The target is a mismatch-specific DNA-glycosylase from Actinomycetota.

Target sequence: MSDVLVGAGFSLQAPSRGADSIRVTAKPLRTLSDTVNSDMRLLLVGLNPSFHAADAGYGFAGPSNRFWPAALEAQIVSKERDSIHALQVDRVGMTDLVKKPTSKASELTDKQFRVGLARISRMCSWLRPKAVCVLGITGWRAALGDSKLSLGAQMTRLGGRPVYVLPNPSGLNAHTNHGDMVKRFRDLLDSV

Starting minibinder: MAKLKPLRERVRNANSVEITFKNDDGDLVLYVNYEGEEMEFRRFRKDDDKTEEELEELFEELA

Backbone model:
């Protein structure tokens, strides 16, 4: 229950139960809701949403973020800046390791990454995406407590699903340009 | 009559909403209820026994 609520962008306030349904009172959080279902060929996992993405309602929404142009060119998605279309048409789901938006990535703790990874692992066991792609090695290393993990295919699985790690598509990532991101997305599609 | 913002946007700014989890012919569906209005917010399509397991876990957590 809590994993589904957190992913949807709510915190539980009071549990309640009806005769033929489960009802809860919940507080909406300023965050980006997961776009996930039980028919995903790929689940993309960001670090955490920016406030801009939380307010816009779709991921990777920053104007300099390389995700949408690169994902469109590599044919990961068929329509830019539309997470619902990506899910329903392209079968690409999106979530974040930490569902808390921040002004600075340094505000996130290793514990938050570990808790978020556990949530995603449980969700993957349930929803069974064909593959998972984490977009950012630093969050992955922090979540597993292993600074030596590298980009690409991972030995660690999430909910039994294969995992790949690609560079963070943020425009602030000086180490990966558009062409690099396109190539990595194409390589990912060949592997999944 | 003043034009109301979409329910989804009003929910975003709410202090509290009611969420109903239902089994809709094997699908797990989340409905959000706010100010007398309801919207389907998420639907998790039936995946054999796993959706039913999730519903059972939700009921157990509330018991």
């Amino acid at each position: 229950m809590s994993d589904v609520l957190v992913g949807a962008g709510f915190s539980l306030q009071a549990p309640s139960r009806g005769a033929d349904s489960i009802r809860v009172t919940a507080k909406p959080l300023r965050t980006l809701s997961d776009t996930v279902n039980s028919d995903m060929r790929l689940l993309l996992v960001g670090l955490n949403p920016s406030f801009h993405a939380a307010d816009a309602g779709y991921g990777f929404a920053g104007p300099s973020n390389r995700f949408w142009p690169a994902a469109l060119e590599a044919q990961i998605v068929s329509k830019e800046r539309d997470s619902i279309h990506a899910l329903q048409v392209d079968r690409v789901g999106m979530t974040d390791l930490v569902k808390k938006p921040t002004s600075k990535a340094s505000e996130l703790t290793d514990k938050q990454f570990r808790v978020g990874l556990a949530r995603i692992s449980r969700m993957c066991s349930w929803l069974r995406p064909k593959a998972v792609c984490v977009l950012g090695i630093t969050g992955w290393r922090a979540a597993l407590g292993d600074s030596k993990l590298s980009l690409g295919a991972q030995m660690t699985r999430l909910g039994g699903r294969p995992v790949y790690v690609l560079p963070n598509p943020s425009g602030l990532n000086a180490h990966t340009n558009h062409g690099d991101m396109v190539k990595r997305f194409r390589d990912l599609l060949d592997s999944v | 009559m003043a034009k109301l913002k979409p329910l989804r946007e009003r929910v975003r700014n709410a202090n509290s909403v009611e969420i109903t989890f239902k089994n809709d012919d094997g699908d797990l569906v989340l409905y959000v209820n706010y100010e007398g209005e309801e919207m389907e917010f998420r639907r998790f399509r039936k995946d054999d026994d796993k959706t039913e397991e999730e519903l059972e876990e939700l009921f157990e957590e509330l018991a």

All structures and binding outcomes here come from computed models of the complex, and none has been measured.

## Candidate 1

The first edits are V11T, E18D and T20I. In the binder's first helix, V11 rests on target F10. On its first strand, E18 forms a salt bridge with target R23, and T20 lies against the same arginine.

With these edits, predicted binding appears diminished. No reliable pose emerges, so the cause is uncertain, though a shorter acid may reach R23 poorly. The starting design remains the current lead.

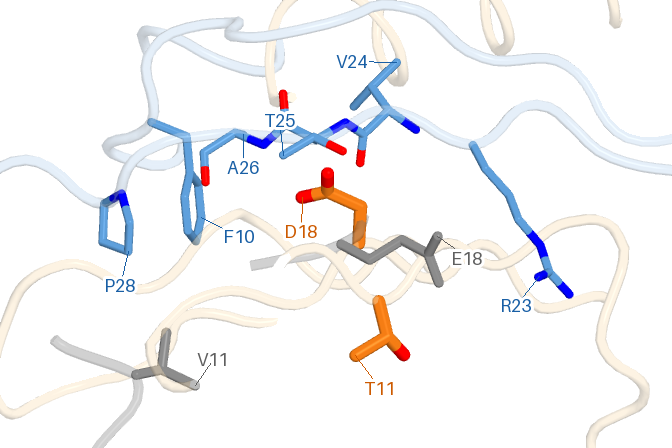
V11T and E18D overlaid on the earlier pose near target F10 and R23, with old side chains gray, new ones orange and target residues blue. Throughout, dashed lines are the polar contacts of just the one model drawn; the text goes by what most predictions agree on, which may be fewer bonds.

## Candidate 2

Next come R12N, V17P and F21L. Loop residue R12 grazes target P28 and D55. V17 and F21 pair their backbones with target A26 and I22, while their side chains meet hydrophobic target residues, including F10 and L5 respectively.

What these edits produce is weaker predicted binding, and they are dropped. The model cannot place the binder with confidence. Proline lacks a backbone NH and plausibly disrupts the strand pairing.

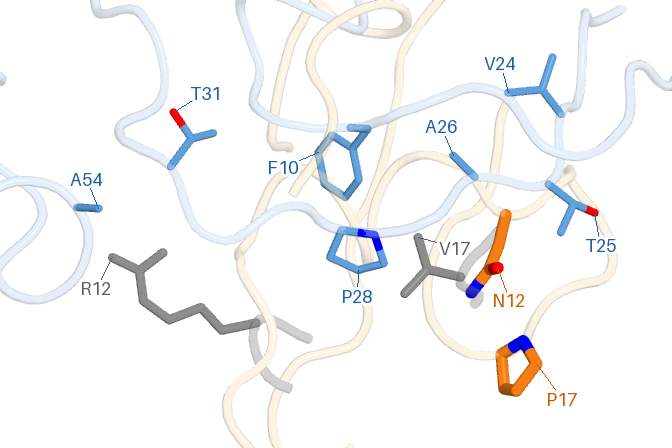
V17P and R12N overlaid on the earlier pose near target F10, A26 and P28.

## Candidate 3

V11F, R12E and L30N alter the contact with target F10, the loop near target P28, and a second-strand leucine touching target V4.

Note on this trio: predicted binding goes down, so the current lead stands. The pose is uncertain, but phenylalanine may crowd its site, and polar asparagine is a poor substitute in hydrophobic packing.

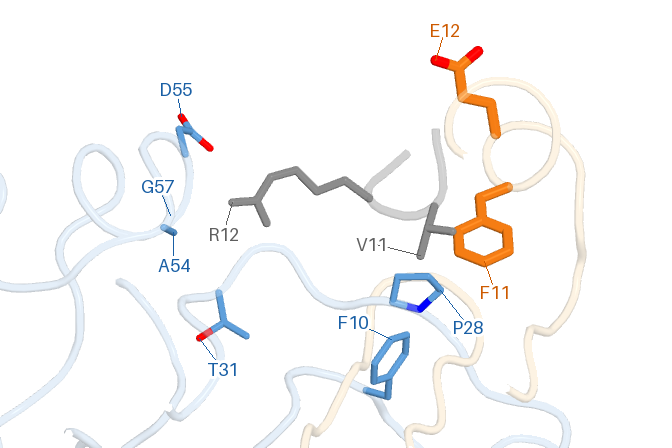
V11F and R12E overlaid on the earlier pose near target F10, P28 and D55.

## Candidate 4

This candidate carries R12M, V17L and L55V. V17 sits against target F10 and P28, whereas R12 only brushes target P28 and D55, and second-helix L55 skims target I22.

Summary for these edits: a predicted setback, and none is kept. There is no dependable pose to explain it, although leucine generally favors a strand less than β-branched valine does.

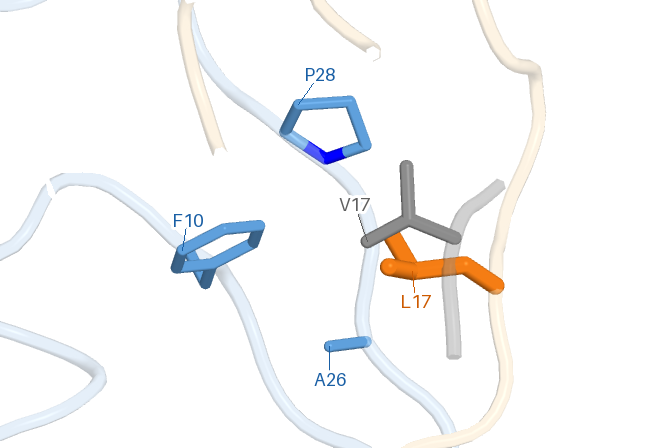
V17L beside target F10, A26 and P28.

## Candidate 5

The edits are V11I, F59L and L62Q. V11 touches target F10. In the second helix, F59 covers target R17, S21 and I22, and L62 meets target M1, P15 and I22.

In their presence, modelled binding appears essentially unaffected, and the current lead stays. I11 keeps F10, L59 keeps R17 and I22, and Q62 retains only P15. The lost packing seems to matter little in this pose.

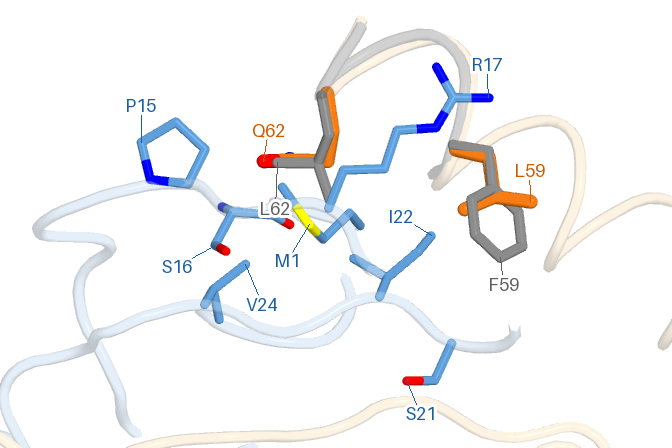
L62Q and F59L near target M1, P15, R17 and I22.

## Candidate 6

E18Q, F59E and A63S replace the salt-bridge partner of target R23, the ring over target R17, S21 and I22, and a terminal alanine that just reaches target R17.

What they produce is tighter predicted binding, and this becomes the current lead. Q18 lies along R23 and hydrogen-bonds to target T25. E59 still touches R17 and I22 and adds a salt bridge to R17, while S63 has no lasting contact. The new polar interactions may both help, but neither is tested alone.

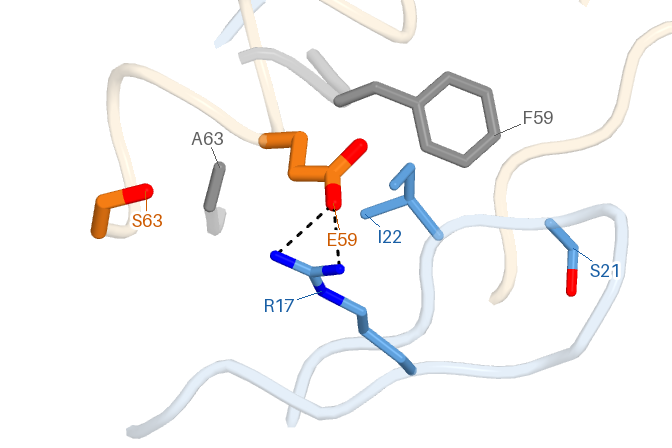
F59E and A63S near target R17, S21 and I22.

## Candidate 7

Here the edits are K3T, E54M and E59A. K3, in the N-terminal loop, has no stable partner. In the second helix, E54 touches target M1 and W126, and E59 bridges to target R17.

Note on this set: predicted binding goes up sharply, and all three edits enter the current lead. The pose shifts. T3 pairs its backbone with target V36, hydrogen-bonds to the backbone of target D34 and touches target L87, while binder M1 pairs with target S38. M54 rests on W126, and A59 loses steady contact. The newly anchored N-terminus probably outweighs the lost salt bridge, though the edits share the credit.

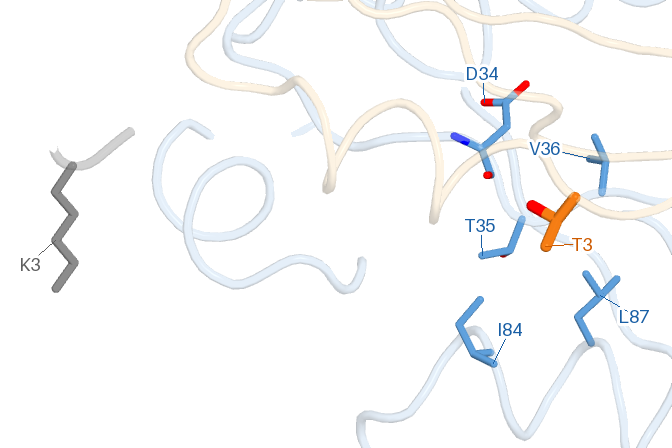
K3T near target D34, V36 and L87, with the old binder overlaid on the new pose.

## Candidate 8

K5V, V11M and K22H follow. In the first helix, K5 lies along target S33, T35 and I84 and hydrogen-bonds to the backbone of target G57. V11 touches target F10, and first-strand K22 touches target S21.

Summary for the three: a large predicted setback, so they are discarded. V5 keeps only I84, M11 merely grazes target P28, and H22 bonds to the backbone of target D20. Binder T3 loses its hydrogen bonds, and binder R8 its bond to target T31. Valine lacks lysine's reach and amino group, which may loosen this whole region.

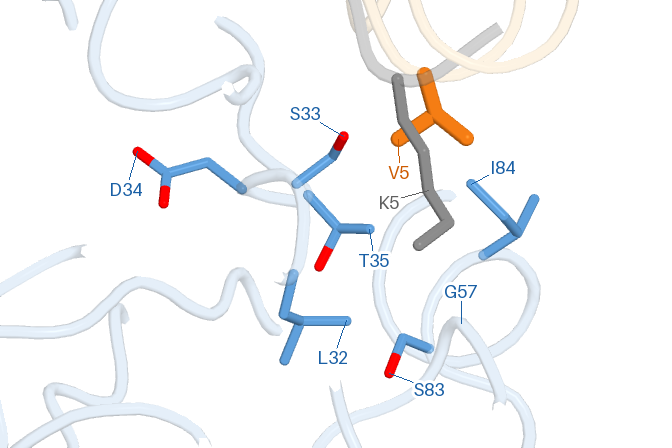
K5V near target S33, T35, G57 and I84.

## Candidate 9

The edits are A2Y, R8Q and L28E. A2 brushes target V36 and N37, and second-strand L28 brushes target M1. First-helix R8 spans target A8, G9 and F10 and bonds to the backbones of target L29 and T31.

With these edits, predicted binding appears greatly diminished, and the current lead stands. Q8 keeps the packing but trades the T31 bond for one to G9. Y2 hardly engages, E28 has no steady partner, and binder M1 loses its bonds to target S38. A weakened N-terminal anchor and glutamine's shorter reach are plausible causes.

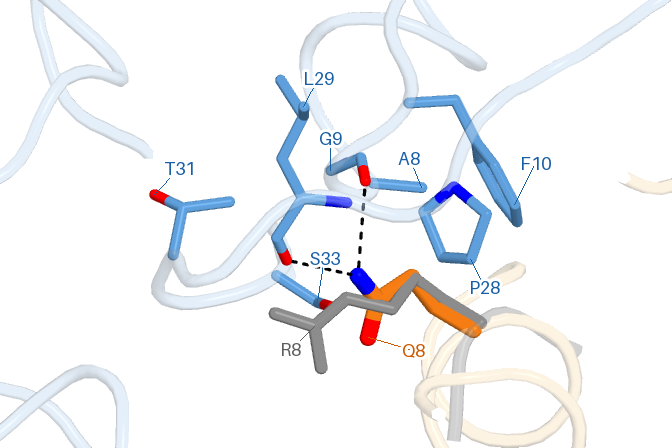
R8Q near target G9, F10, L29 and T31.

## Candidate 10

This candidate combines E9P, R12L and L62Q. First-helix E9 and loop R12 lightly touch target S33 and P28 respectively, while L62 now sits against target R17, D20 and I22.

What the combination produces is much weaker predicted binding, and it is set aside. No trustworthy pose is found. Proline may distort the helix carrying K5 and R8, although the other edits could contribute.

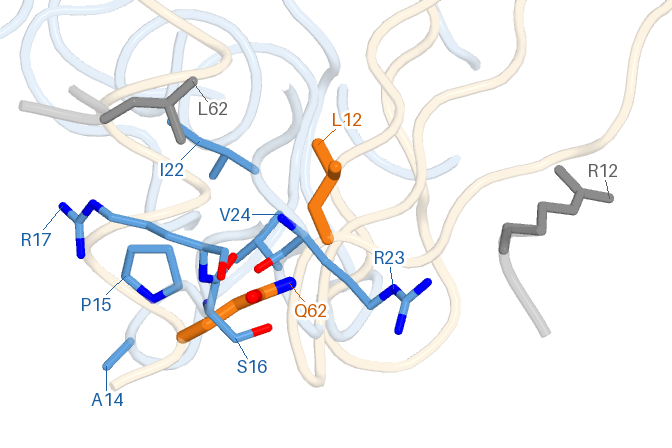
L62Q and R12L overlaid on the earlier pose, with target P15, R17 and I22.

## Candidate 11

R12K and N15P alter loop residues at the fringe of target P28, and L62A shortens the leucine against target R17, D20 and I22.

Note on these edits: computed binding goes down, and none is retained. The loop contacts stay marginal, A62 keeps only I22, and binder I19 leaves target F10. Reduced packing is the likeliest explanation.

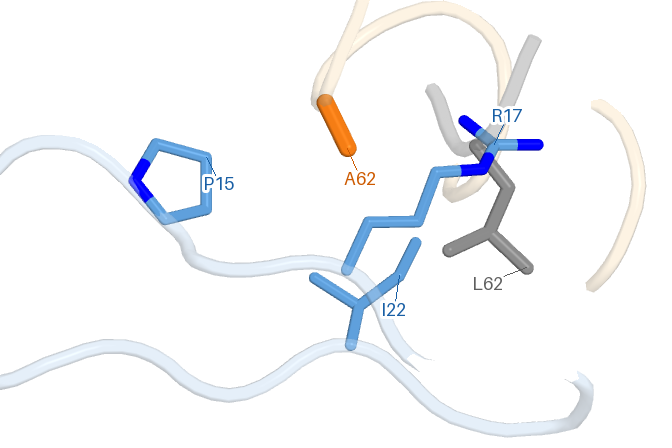
L62A near target P15, R17 and I22, with the old binder overlaid on the new pose.

## Candidate 12

M1V, T3Q and V17M change residues whose backbones pair with target S38, V36 and A26 respectively. Binder M1 also nestles against target V4, W126 and L127.

Summary for this set: a large predicted setback, leaving the current lead in place. The pose is unresolved, but backbone pairing may depend on side chains that fit the adjoining surface.

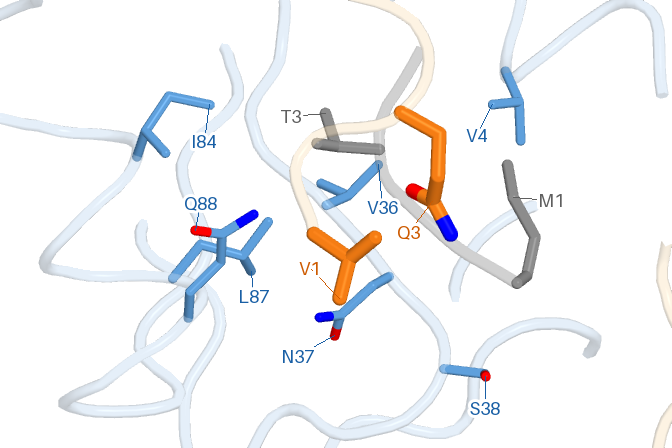
M1V and T3Q overlaid on the earlier pose near target V36, S38 and L87.

## Candidate 13

Next are A2Y, K5N and E57W. A2 skims target V36 and N37, and K5 reaches target S33, T35, G57 and I84. Second-helix E57 touches target W126 and bonds to the backbone of target M1.

In their presence, predicted binding appears diminished, and they are dropped. Y2 gains packing against target N37, S38 and L127, and W57 meets target M1. However, N5 keeps only S33, and binder M1 loses its bonds to S38. The added aromatic packing apparently cannot repay these losses.

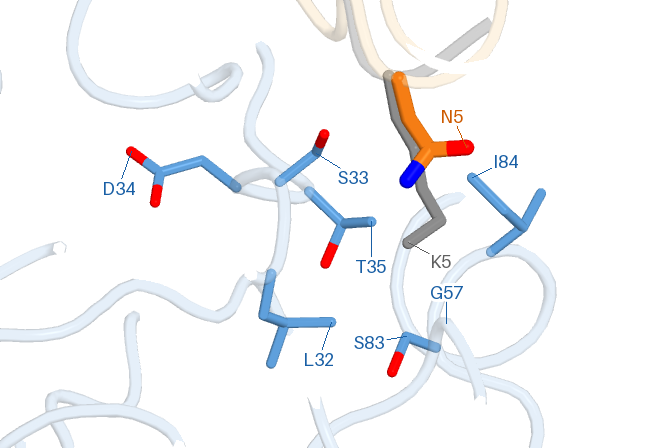
K5N near target S33, T35, G57 and I84.

## Candidate 14

The edits are N15M, F21L and E61D. N15 grazes target K27 and P28, and F21 presses on target M1 and L5. Second-helix E61 touches target M1 and I22, with a backbone hydrogen bond to target R17.

What they produce is weaker modelled binding, so the current lead stays. M15 remains peripheral, L21 preserves its strand pairing but loses L5, and D61 keeps only I22. The smaller side chains probably cover this hydrophobic patch less well.

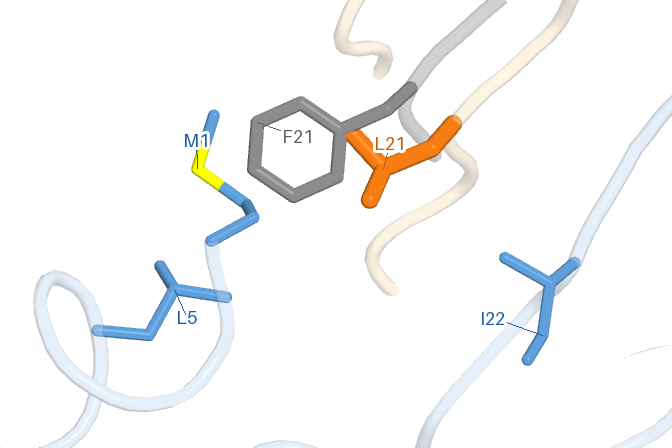
F21L among target M1, L5 and I22.

## Candidate 15

L4F, R8Y and N15P come together. First-helix L4 touches target V4 and L5, R8 spans target A8 to F10 and bonds to target L29 and T31, and N15 borders target K27 and P28.

Note on the trio: predicted binding stays about level, and the current lead is kept. F4 adds target M1, and P15 stays marginal. Y8 preserves arginine's contacts and adds target P28 and S33, suggesting that reach and hydrogen bonding matter more here than charge.

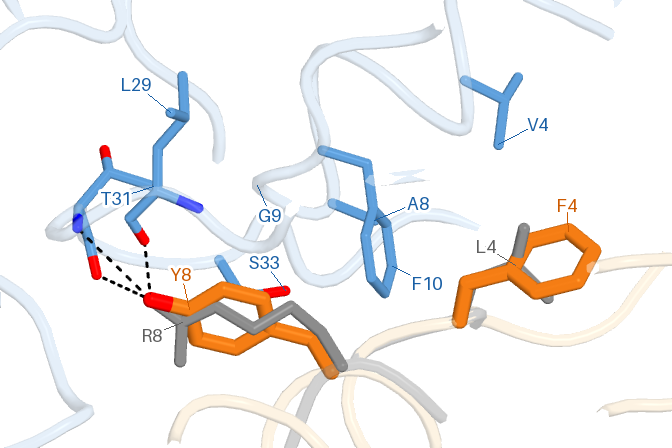
R8Y and L4F near target V4, F10, L29 and T31.

## Candidate 16

This candidate carries R12K, F44L and E60K. R12 just reaches target P28, while third-strand F44 and second-helix E60 have no persistent target contact.

Summary for these edits: a predicted improvement, and all three join the current lead. K12 still only grazes P28, L44 and K60 remain unengaged, and binder M1 and L7 lose some packing. The contacts do not explain the gain.

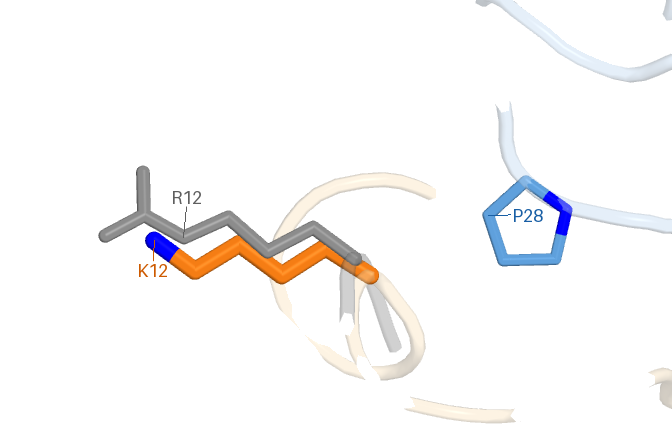
R12K beside target P28.

## Candidate 17

P6E and A59E place acids at helical positions with no steady partner, and L62A trims the contact with target R17, D20 and I22.

With these edits, predicted binding appears diminished, and they are not kept. Neither acid engages, so the earlier salt bridge from position 59 does not return. A62 contacts only R17. Binder M1 swaps its bonds with target S38 for pairing with target V36, and T3 loses target D34. Both the smaller residue at 62 and the disturbed anchor may contribute.

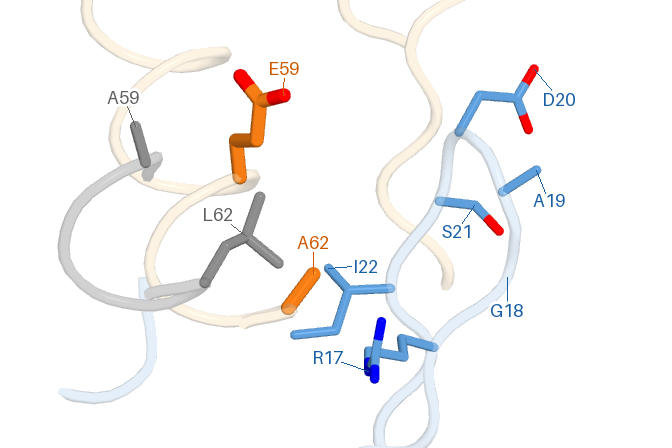
L62A and A59E near target R17, D20 and I22.

## Candidate 18

The edits are F21Y, M54E and L62I. F21 touches target M1 and L5, M54 rests on target W126, and L62 meets target R17, D20 and I22.

What they produce is essentially unaltered predicted binding, and the current lead stands. Y21 keeps M1 and its strand pairing, E54 only skims target M1 and W126, and I62 contacts target D20, S21 and I22. Since Y21 loses L5 just as L21 did, an aromatic ring may matter more than that particular contact.

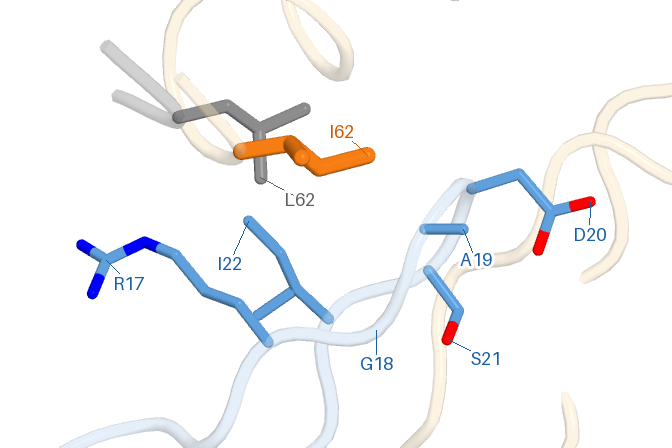
L62I near target D20, S21 and I22.

## What the predictions favor

The best design is candidate 16, predicted to bind far better than the start and modelled with a confident interface. It carries K3T, R12K, E18Q, F44L, E54M, F59A, E60K and A63S.

Final sequence: MATLKPLRERVKNANSVQITFKNDDGDLVLYVNYEGEEMEFRRLRKDDDKTEEMLEELAKELS

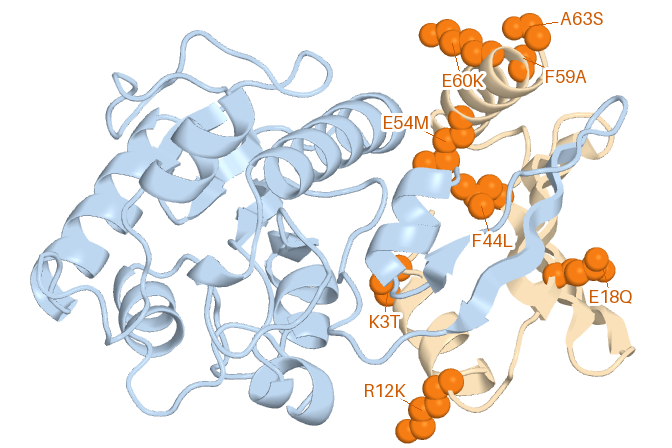
The final complex, with the target pale blue, the binder pale orange and side chains that differ from the start as orange spheres.

The predictions favor a binder that pairs backbones with this target in two regions. Binder V17, I19, F21 and N23 run along target A26, V24, I22 and D20, while binder M1 and a small, polar T3 fasten to target S38 and V36. Beside that anchor, long hydrogen-bonding side chains are preferred: lysine at binder position 5 to reach target G57, and arginine or tyrosine at 8 to reach target L29 and T31.

Hydrophobic packing completes the interface. The models favor valine at binder position 11 against target F10, an aromatic ring at 21 against target M1, and leucine or isoleucine at 62 against target I22, with glutamate at 61 long enough to touch both M1 and I22. Salt bridges to target R17 and R23 appear dispensable.

Because the edits came in groups, each preference is an inference. With that caution, the predictions argue against proline within the pairing strand or at helix position 9, shorter side chains at 5 and 8, alanine at 62, and changes that pull the binder's N-terminus away from target D34 to S38.